# Reading an antibody interface on limonene-1,2-epoxide hydrolase

The binder, an antibody Fv, covers a patch of limonene-1,2-epoxide hydrolase from Mycolicibacterium vulneris where helices and loops meet strands rich in tryptophan. All structures and binding effects described here are computed predictions, not measurements.

Target sequence: MSVEQTVLAMWKAVSERDWDTAHTFYAEDCVFIDVPVGSANAARGPDDIVRKLRISLDPLAAYVNHPGLILTNGSVAIFEHSETWTWLPGQSTVMHFVSVHKVLDGKITFWKDYWDMGG

Starting binder: VH: EVKLQQSGAELARPGTSVKLSCKASGYTFTVLPMQWIKQRPGQGLEWIGAVNPKNGETRFSQKFKGKATLTADKSSSTAYMQLSSLSSEDSAVYFCARGEYQKFMFFTGPMDYWGQGTSVTVSA VL: DIVMTQSQKFMSTSIGDRVSITCKASQNVGKYLAWYQQKPGQSPKLLIYSASVRETGVPDRFIGSESGTDFTLTISNMQSEDLADYFCQQYIRLPLAFGAGTKLELK

Predicted structure:
Amino acid sequence: MSVEQTVLAMWKAVSERDWDTAHTFYAEDCVFIDVPVGSANAARGPDDIVRKLRISLDPLAAYVNHPGLILTNGSVAIFEHSETWTWLPGQSTVMHFVSVHKVLDGKITFWKDYWDMGG
Amino acid sequence: EVKLQQSGAELARPGTSVKLSCKASGYTFTVLPMQWIKQRPGQGLEWIGAVNPKNGETRFSQKFKGKATLTADKSSSTAYMQLSSLSSEDSAVYFCARGEYQKFMFFTGPMDYWGQGTSVTVSA
Amino acid sequence: DIVMTQSQKFMSTSIGDRVSITCKASQNVGKYLAWYQQKPGQSPKLLIYSASVRETGVPDRFIGSESGTDFTLTISNMQSEDLADYFCQQYIRLPLAFGAGTKLELK
Repeated sequence: MSVEQTVLAMWKAVSERDWDTAHTFYAEDCVFIDVPVGSANAARGPDDIVRKLRISLDPLAAYVNHPGLILTNGSVAIFEHSETWTWLPGQSTVMHFVSVHKVLDGKITFWKDYWDMGG
Repeated sequence: EVKLQQSGAELARPGTSVKLSCKASGYTFTVLPMQWIKQRPGQGLEWIGAVNPKNGETRFSQKFKGKATLTADKSSSTAYMQLSSLSSEDSAVYFCARGEYQKFMFFTGPMDYWGQGTSVTVSA
Repeated sequence: DIVMTQSQKFMSTSIGDRVSITCKASQNVGKYLAWYQQKPGQSPKLLIYSASVRETGVPDRFIGSESGTDFTLTISNMQSEDLADYFCQQYIRLPLAFGAGTKLELK
């Protein structure tokens, strides 16, 4: 799979909250960084990454990912997208993100999310 | 290994203050909230508040506003809770606990690692 | 504020039984609910988060479920090491709130 195909397939699994499939995309040394809540807080490896994602996403009443622009150069992808998070019925928030990924040998090795916190 | 090491038992007189500590190791102290919980003997768990160790921002249960002060020292990876104007109602075991975080939910999450608790006894 | 109610303070059970501990939220909390186990003289231990997801290392006999604002922790095939206090906790909004706890005891 191409770098773009790998990133889009991983995000499809996350969008469906298909954690078994999502788990298969992360390298054992994969680093996931969520910039807004402390840039040094990284999840490491497939188990840790999936756990962090599940804490945030499993309790949502609905979760919809809206793919935007994706640009690739070599092993790096930059993916603009938005998400609709429904916390409770009738209570939704639309959030805009840019994700940076690195992909080696069909596995994501780096994932850093950027969202608007004034930084 | 994540570890939260709390300070030792306190015996205090009414009207005084006590400062409890919670030293974190095994993770980056500044990236997760530190939660504080009260448990009186034979009673349930009561949320006091939380601190963001990165910037010092706090949240409190209304009951504990004015009673508890929460701080964090990044250089020592230590969170503190000061309890003021002590009375017999403040006699309890106090836990620190690491809160998990999610995008946009910094202070709200499950508490995956707990300190061993600090007993505070306020003498009559 | 959201109140979490565990109506049974004590429950008597036997080794090998299926035990269900209930917790009711005063408001809709979605699936933003955790369960904790606390043994005598110990700190609480996270068992379940997101209403039904087991924390790493928690035996699969611990099952979290929900229906509306009613939450249930079920222990299938109860073991002696499961004798403890159990607390629910909502985390959808501040202030965070715990149930009063349910203590499992042997008959």

Numbering runs sequentially along each chain. On the target, a helical stretch presents Arg51, Arg54, Ile55 and Asp58, followed by Pro59 in a loop. The strands contribute Trp85, Trp87, Leu88, Met95 and Trp115, and another loop offers Ala40 and Asn41. Each design is compared with the reference, the best design so far, which is initially the starting binder.

## 1. Light-chain Y32K

With Y32K, this binder is predicted to grip the target far worse. Light-chain Tyr32, in CDR-L1, packs against target Pro59 and Trp87. The lysine variant has no reliable pose, so its contacts cannot be read, but a flexible, charged side chain is plausibly a poor substitute for a ring against these nonpolar neighbours.

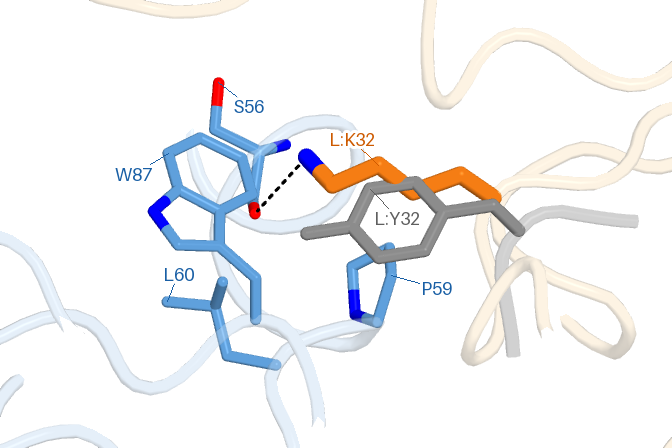
Light-chain Y32K near target Pro59 and Trp87, with the old side chain gray, the new one orange and target residues blue. Each close-up shows one of several predicted models, with close polar atoms joined by dashes; only those that persist from model to model count as bonds in the text.

## 2. Heavy-chain V31P

Carrying V31P, the binder is expected to attach about as firmly. In CDR-H1, Val31 rests on target Ala40 and Asn41, whereas proline rests on Val37 and Asn41. Heavy-chain Thr28 gains packing on Ala40 and a backbone hydrogen bond to Asn41, while heavy-chain Tyr101 leaves Asn41. These changes seem to balance, and the reference stays.

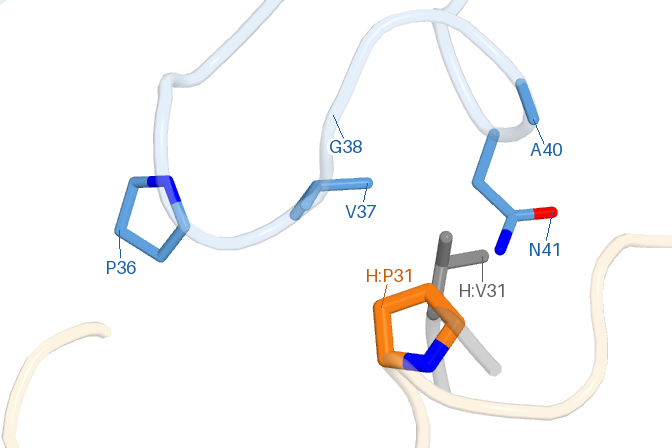
Heavy-chain V31P beside target Val37, Ala40 and Asn41.

## 3. Heavy-chain Q102M

When Q102M is introduced, the modelled complex is essentially no different. Gln102, in CDR-H3, hydrogen-bonds to the backbone of target Ile55; methionine only grazes Ile55 and Ser56. The bond may be worth little because water can satisfy the same groups. The mutation is not kept.

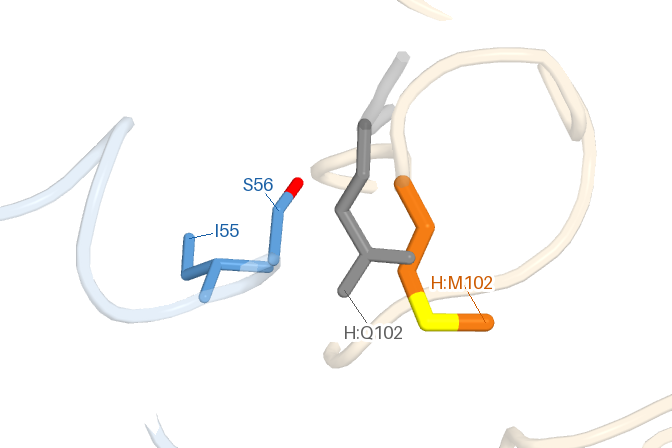
Heavy-chain Q102M beside target Ile55 and Ser56.

## 4. Heavy-chain T30S

With T30S, the predicted grip is about the same. Neither side chain at this CDR-H1 position keeps contact with the target. Heavy-chain Thr28 and Val31 gain contacts with target Ala40 and Val37, respectively, and heavy-chain Tyr101 leaves Asn41, without evident net benefit. Thr30 stays.

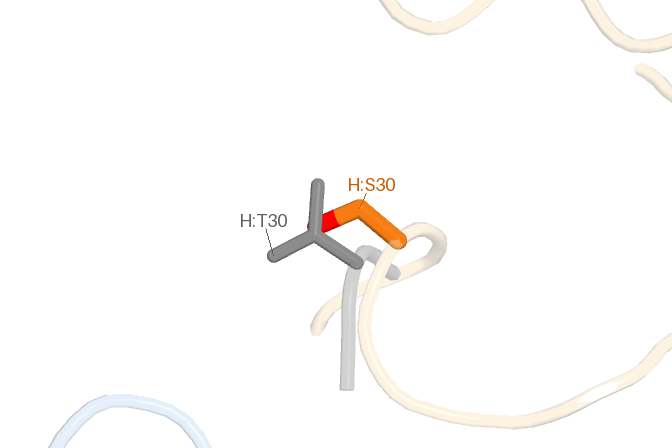
Heavy-chain T30S, with no target residue close enough to draw.

## 5. Heavy-chain D112I

Carrying D112I, the binder is predicted to attach far more firmly. Asp112, in CDR-H3, forms a salt bridge with target Arg51, while isoleucine merely brushes Arg51 and Ile55. Heavy-chain Glu100 also loses its bridge to Arg51. Heavy-chain Phe104 gains packing on target Thr93, and heavy-chain Val31 shifts to Val37 as it and Tyr101 leave Asn41.

These contacts do not readily explain so large a gain. Perhaps removing an acid relieves crowding of negative charge around Arg51, or lets the loop settle better. This design becomes the reference.

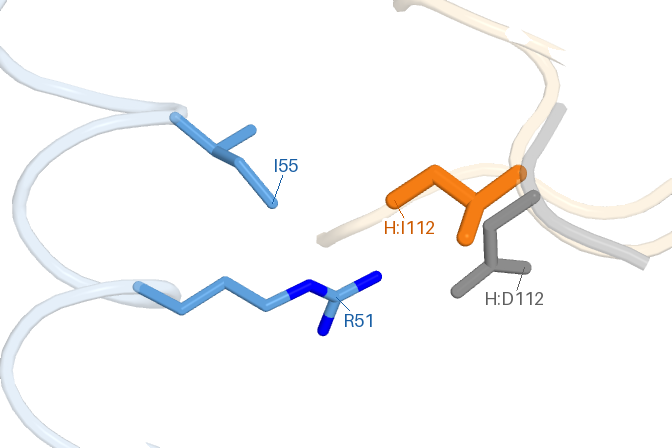
Heavy-chain D112I near target Arg51 and Ile55.

## 6. Light-chain T56S

When T56S is introduced, the computed complex is about as tight. Thr56, in CDR-L2, only skims target Arg51, and serine makes no lasting contact. Heavy-chain Thr28 gains target Ala40 while heavy-chain Val31 loses Val37. The threonine's methyl group appears to matter little, and the reference is unchanged.

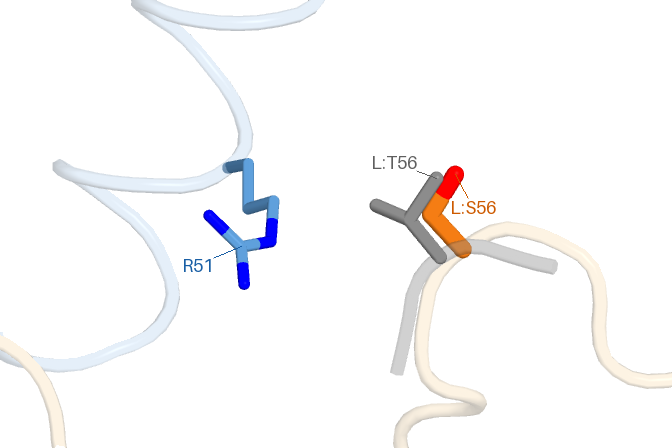
Light-chain T56S near target Arg51.

## 7. Light-chain S50E

With S50E, this binder is expected to grip far worse. Ser50, in CDR-L2, lies against target Asp58 and Pro59. No dependable pose emerges for the variant, but glutamate would probably crowd this spot and bring negative charge close to Asp58. Serine stays.

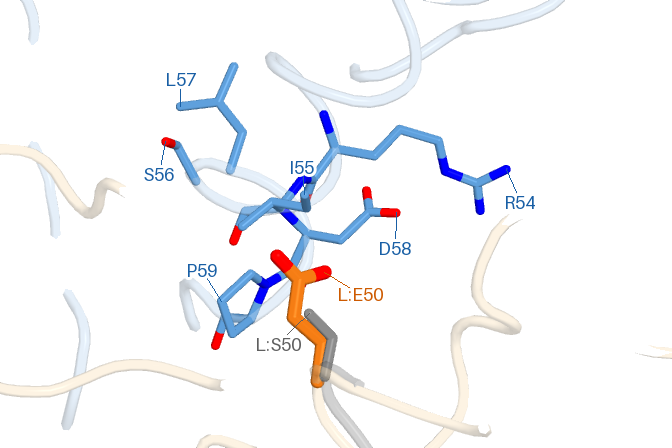
Light-chain S50E, laid onto the reference's pose, near target Asp58 and Pro59.

## 8. Light-chain Y32N

Carrying Y32N, the binder attaches far less firmly in the prediction. Asparagine hardly reaches target Pro59 and gives up the tyrosine's packing on Trp87. New contacts do not compensate: heavy-chain Lys103 with target Asp113, heavy-chain Phe104 with Trp85, and light-chain Asn28 with Leu88. Together with Y32K, this suggests that the site needs the broad aromatic face, and Tyr32 is retained.

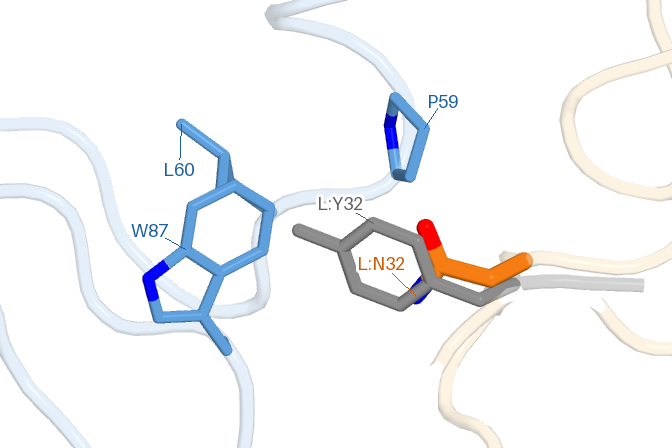
Light-chain Y32N near target Pro59 and Trp87.

## 9. Heavy-chain G26V/Y113R

When G26V/Y113R is introduced, the predicted complex is weaker. Position 26, in CDR-H1, makes no stable target contact before or after. In CDR-H3, Tyr113 grazes target Arg51, and arginine loses that touch. Heavy-chain Glu100 and Lys103 gain salt bridges and Pro110 gains packing on target Ile55, but Phe104 leaves target Thr93. Repulsion from Arg51 or lost glycine flexibility could be responsible; the pair cannot separate them. Neither mutation is kept.

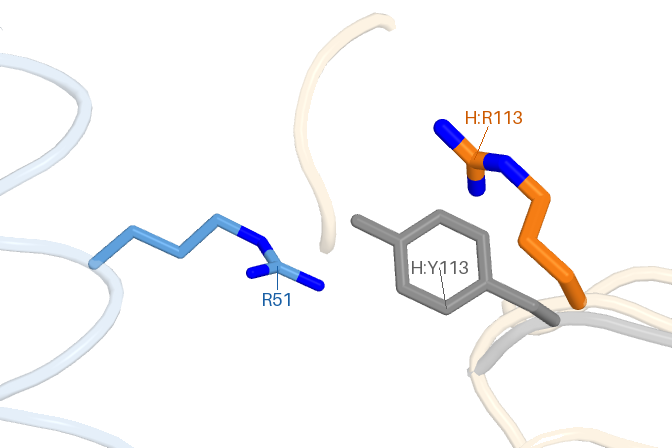
Heavy-chain Y113R near target Arg51.

## 10. Heavy-chain P110L

With P110L, this binder is predicted to grip better. Pro110, in CDR-H3, has no persistent target contact, whereas leucine lightly touches target Ile55. Heavy-chain Glu100 gains a salt bridge with target Lys52, and heavy-chain Gln102 a hydrogen bond to the Ile55 backbone. Leucine suits a nonpolar neighbour, and removing proline's constraint may also help the loop fit. This design is the new reference.

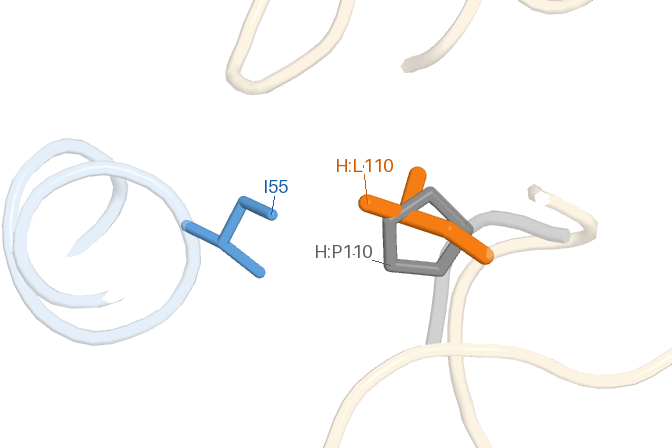
Heavy-chain P110L beside target Ile55.

## 11. Light-chain Y49R

Carrying Y49R, the binder is expected to attach less firmly. Tyr49, a framework residue, packs on target Arg54 and Ile55; arginine keeps only Ile55. Light-chain Val53 also leaves Arg54, light-chain Ser50 loses its hydrogen bond to the target Asp58 backbone, and heavy-chain Glu100 loses packing on Lys52. A positive charge facing Arg54 probably unsettles this stretch. Tyrosine stays.

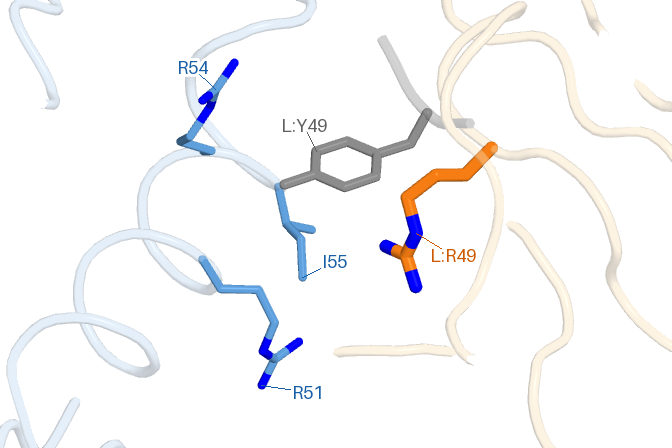
Light-chain Y49R near target Arg51, Arg54 and Ile55.

## 12. Light-chain Y91D/I92T

When Y91D/I92T is introduced, the modelled complex is weaker. In CDR-L3, Tyr91 brushes target Pro59, while aspartate holds no contact. Ile92 packs on target Leu88, while threonine just grazes Trp87 and Leu88. Heavy-chain Glu100 also loses target Lys52, and Gln102 its bond to Ile55. Smaller, more polar side chains likely suit this nonpolar surface poorly, though neither mutation can be blamed alone. Both are dropped.

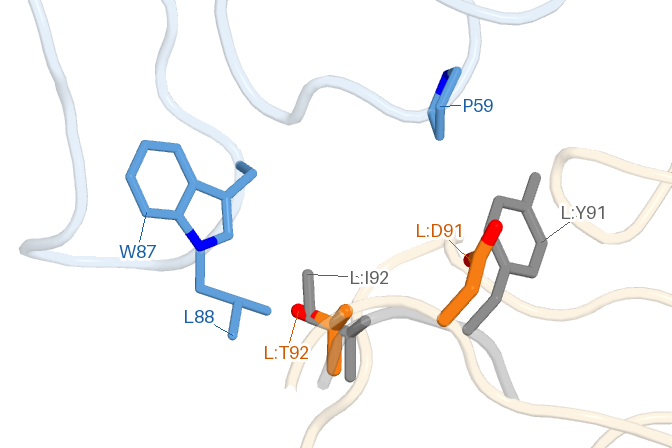
Light-chain Y91D/I92T near target Pro59, Trp87 and Leu88.

## 13. Light-chain G30K

With G30K, the computed grip is far worse. Gly30, in CDR-L1, scarcely touches target Leu88, whereas lysine packs against it. Heavy-chain Lys103 gains a salt bridge with target Glu83, and light-chain Ser50 loses its bond to the Asp58 backbone. The contacts alone do not account for the drop; the loop may need glycine's flexibility, or the charge may sit badly beside leucine. Glycine remains.

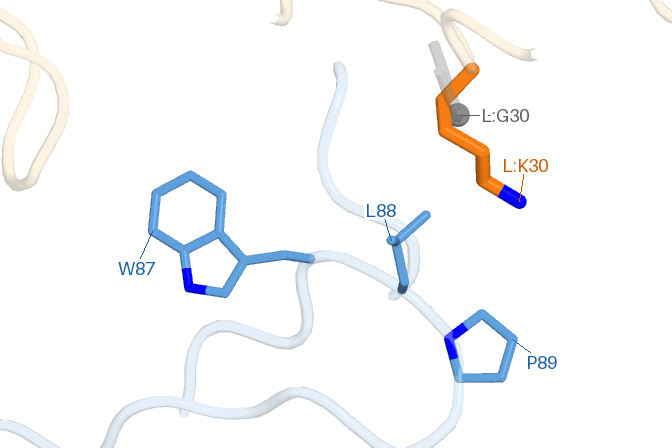
Light-chain G30K near target Trp87, Leu88 and Pro89.

## 14. Heavy-chain T28D/V31P

Carrying T28D/V31P, the binder is predicted to attach more firmly. Thr28 only skims target Ala40, while Asp28 makes a backbone hydrogen bond to Asn41. Pro31 packs on target Val37, as valine does. Heavy-chain Glu100 loses target Lys52, and Gln102 its bond to Ile55.

The pair may position CDR-H1 more favorably. V31P alone is neutral in design 2, but on a different reference, and the same kind of bond appears there with Thr28, so aspartate cannot take sole credit. Both mutations are carried forward.

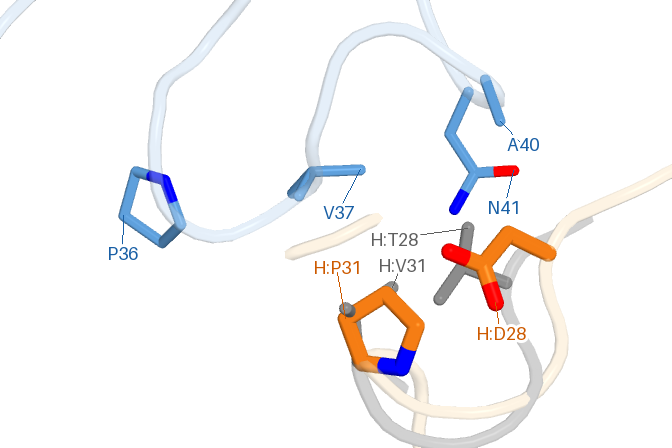
Heavy-chain T28D/V31P near target Val37, Ala40 and Asn41.

## What the predictions favor

The best design carries heavy-chain T28D/V31P/P110L/D112I with an unchanged light chain. It is predicted to bind far better than the starting binder, and its interface is modelled with confidence.

Final binder: VH: EVKLQQSGAELARPGTSVKLSCKASGYDFTPLPMQWIKQRPGQGLEWIGAVNPKNGETRFSQKFKGKATLTADKSSSTAYMQLSSLSSEDSAVYFCARGEYQKFMFFTGLMIYWGQGTSVTVSA VL: DIVMTQSQKFMSTSIGDRVSITCKASQNVGKYLAWYQQKPGQSPKLLIYSASVRETGVPDRFIGSESGTDFTLTISNMQSEDLADYFCQQYIRLPLAFGAGTKLELK

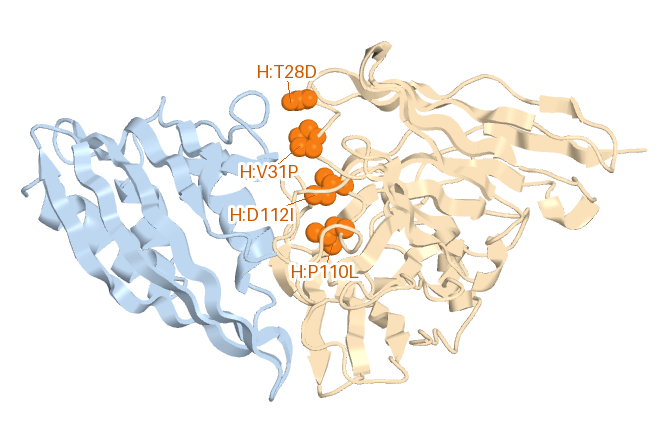
The final complex, with the target pale blue, the binder pale orange and side chains that differ from the start as orange spheres.

The predictions favor broad nonpolar coverage. Heavy-chain Tyr101 lies on target Pro36, Val37 and Trp115, while heavy-chain Phe104 and Met105 meet Trp87, with Phe104 also covering Thr93 and Met95. Heavy-chain Lys103 lays its long side chain against target Trp85, Met95 and Trp115 and pairs with Asp34.

In the light chain, the predictions favor aromatic rings at 32, against target Pro59 and Trp87, and at 49, against Arg54 and Ile55. They also favor a small hydrogen-bonding serine at 50, glycine at 30, and keeping Tyr91 and Ile92.

Target Arg51 is served by heavy-chain Glu100 and light-chain Glu55, leaving heavy-chain 110 and 112 better suited to aliphatic side chains near Ile55. Heavy-chain Asp28 and Pro31 together fit target Asn41 and Val37.

The changes to avoid, by these predictions, are replacing the light-chain tyrosines with polar or charged residues, placing like charges opposite target Arg54 or Asp58, and putting lysine at light-chain 30. Salt bridges are an unreliable guide here, since a design can gain them and still be predicted to bind worse.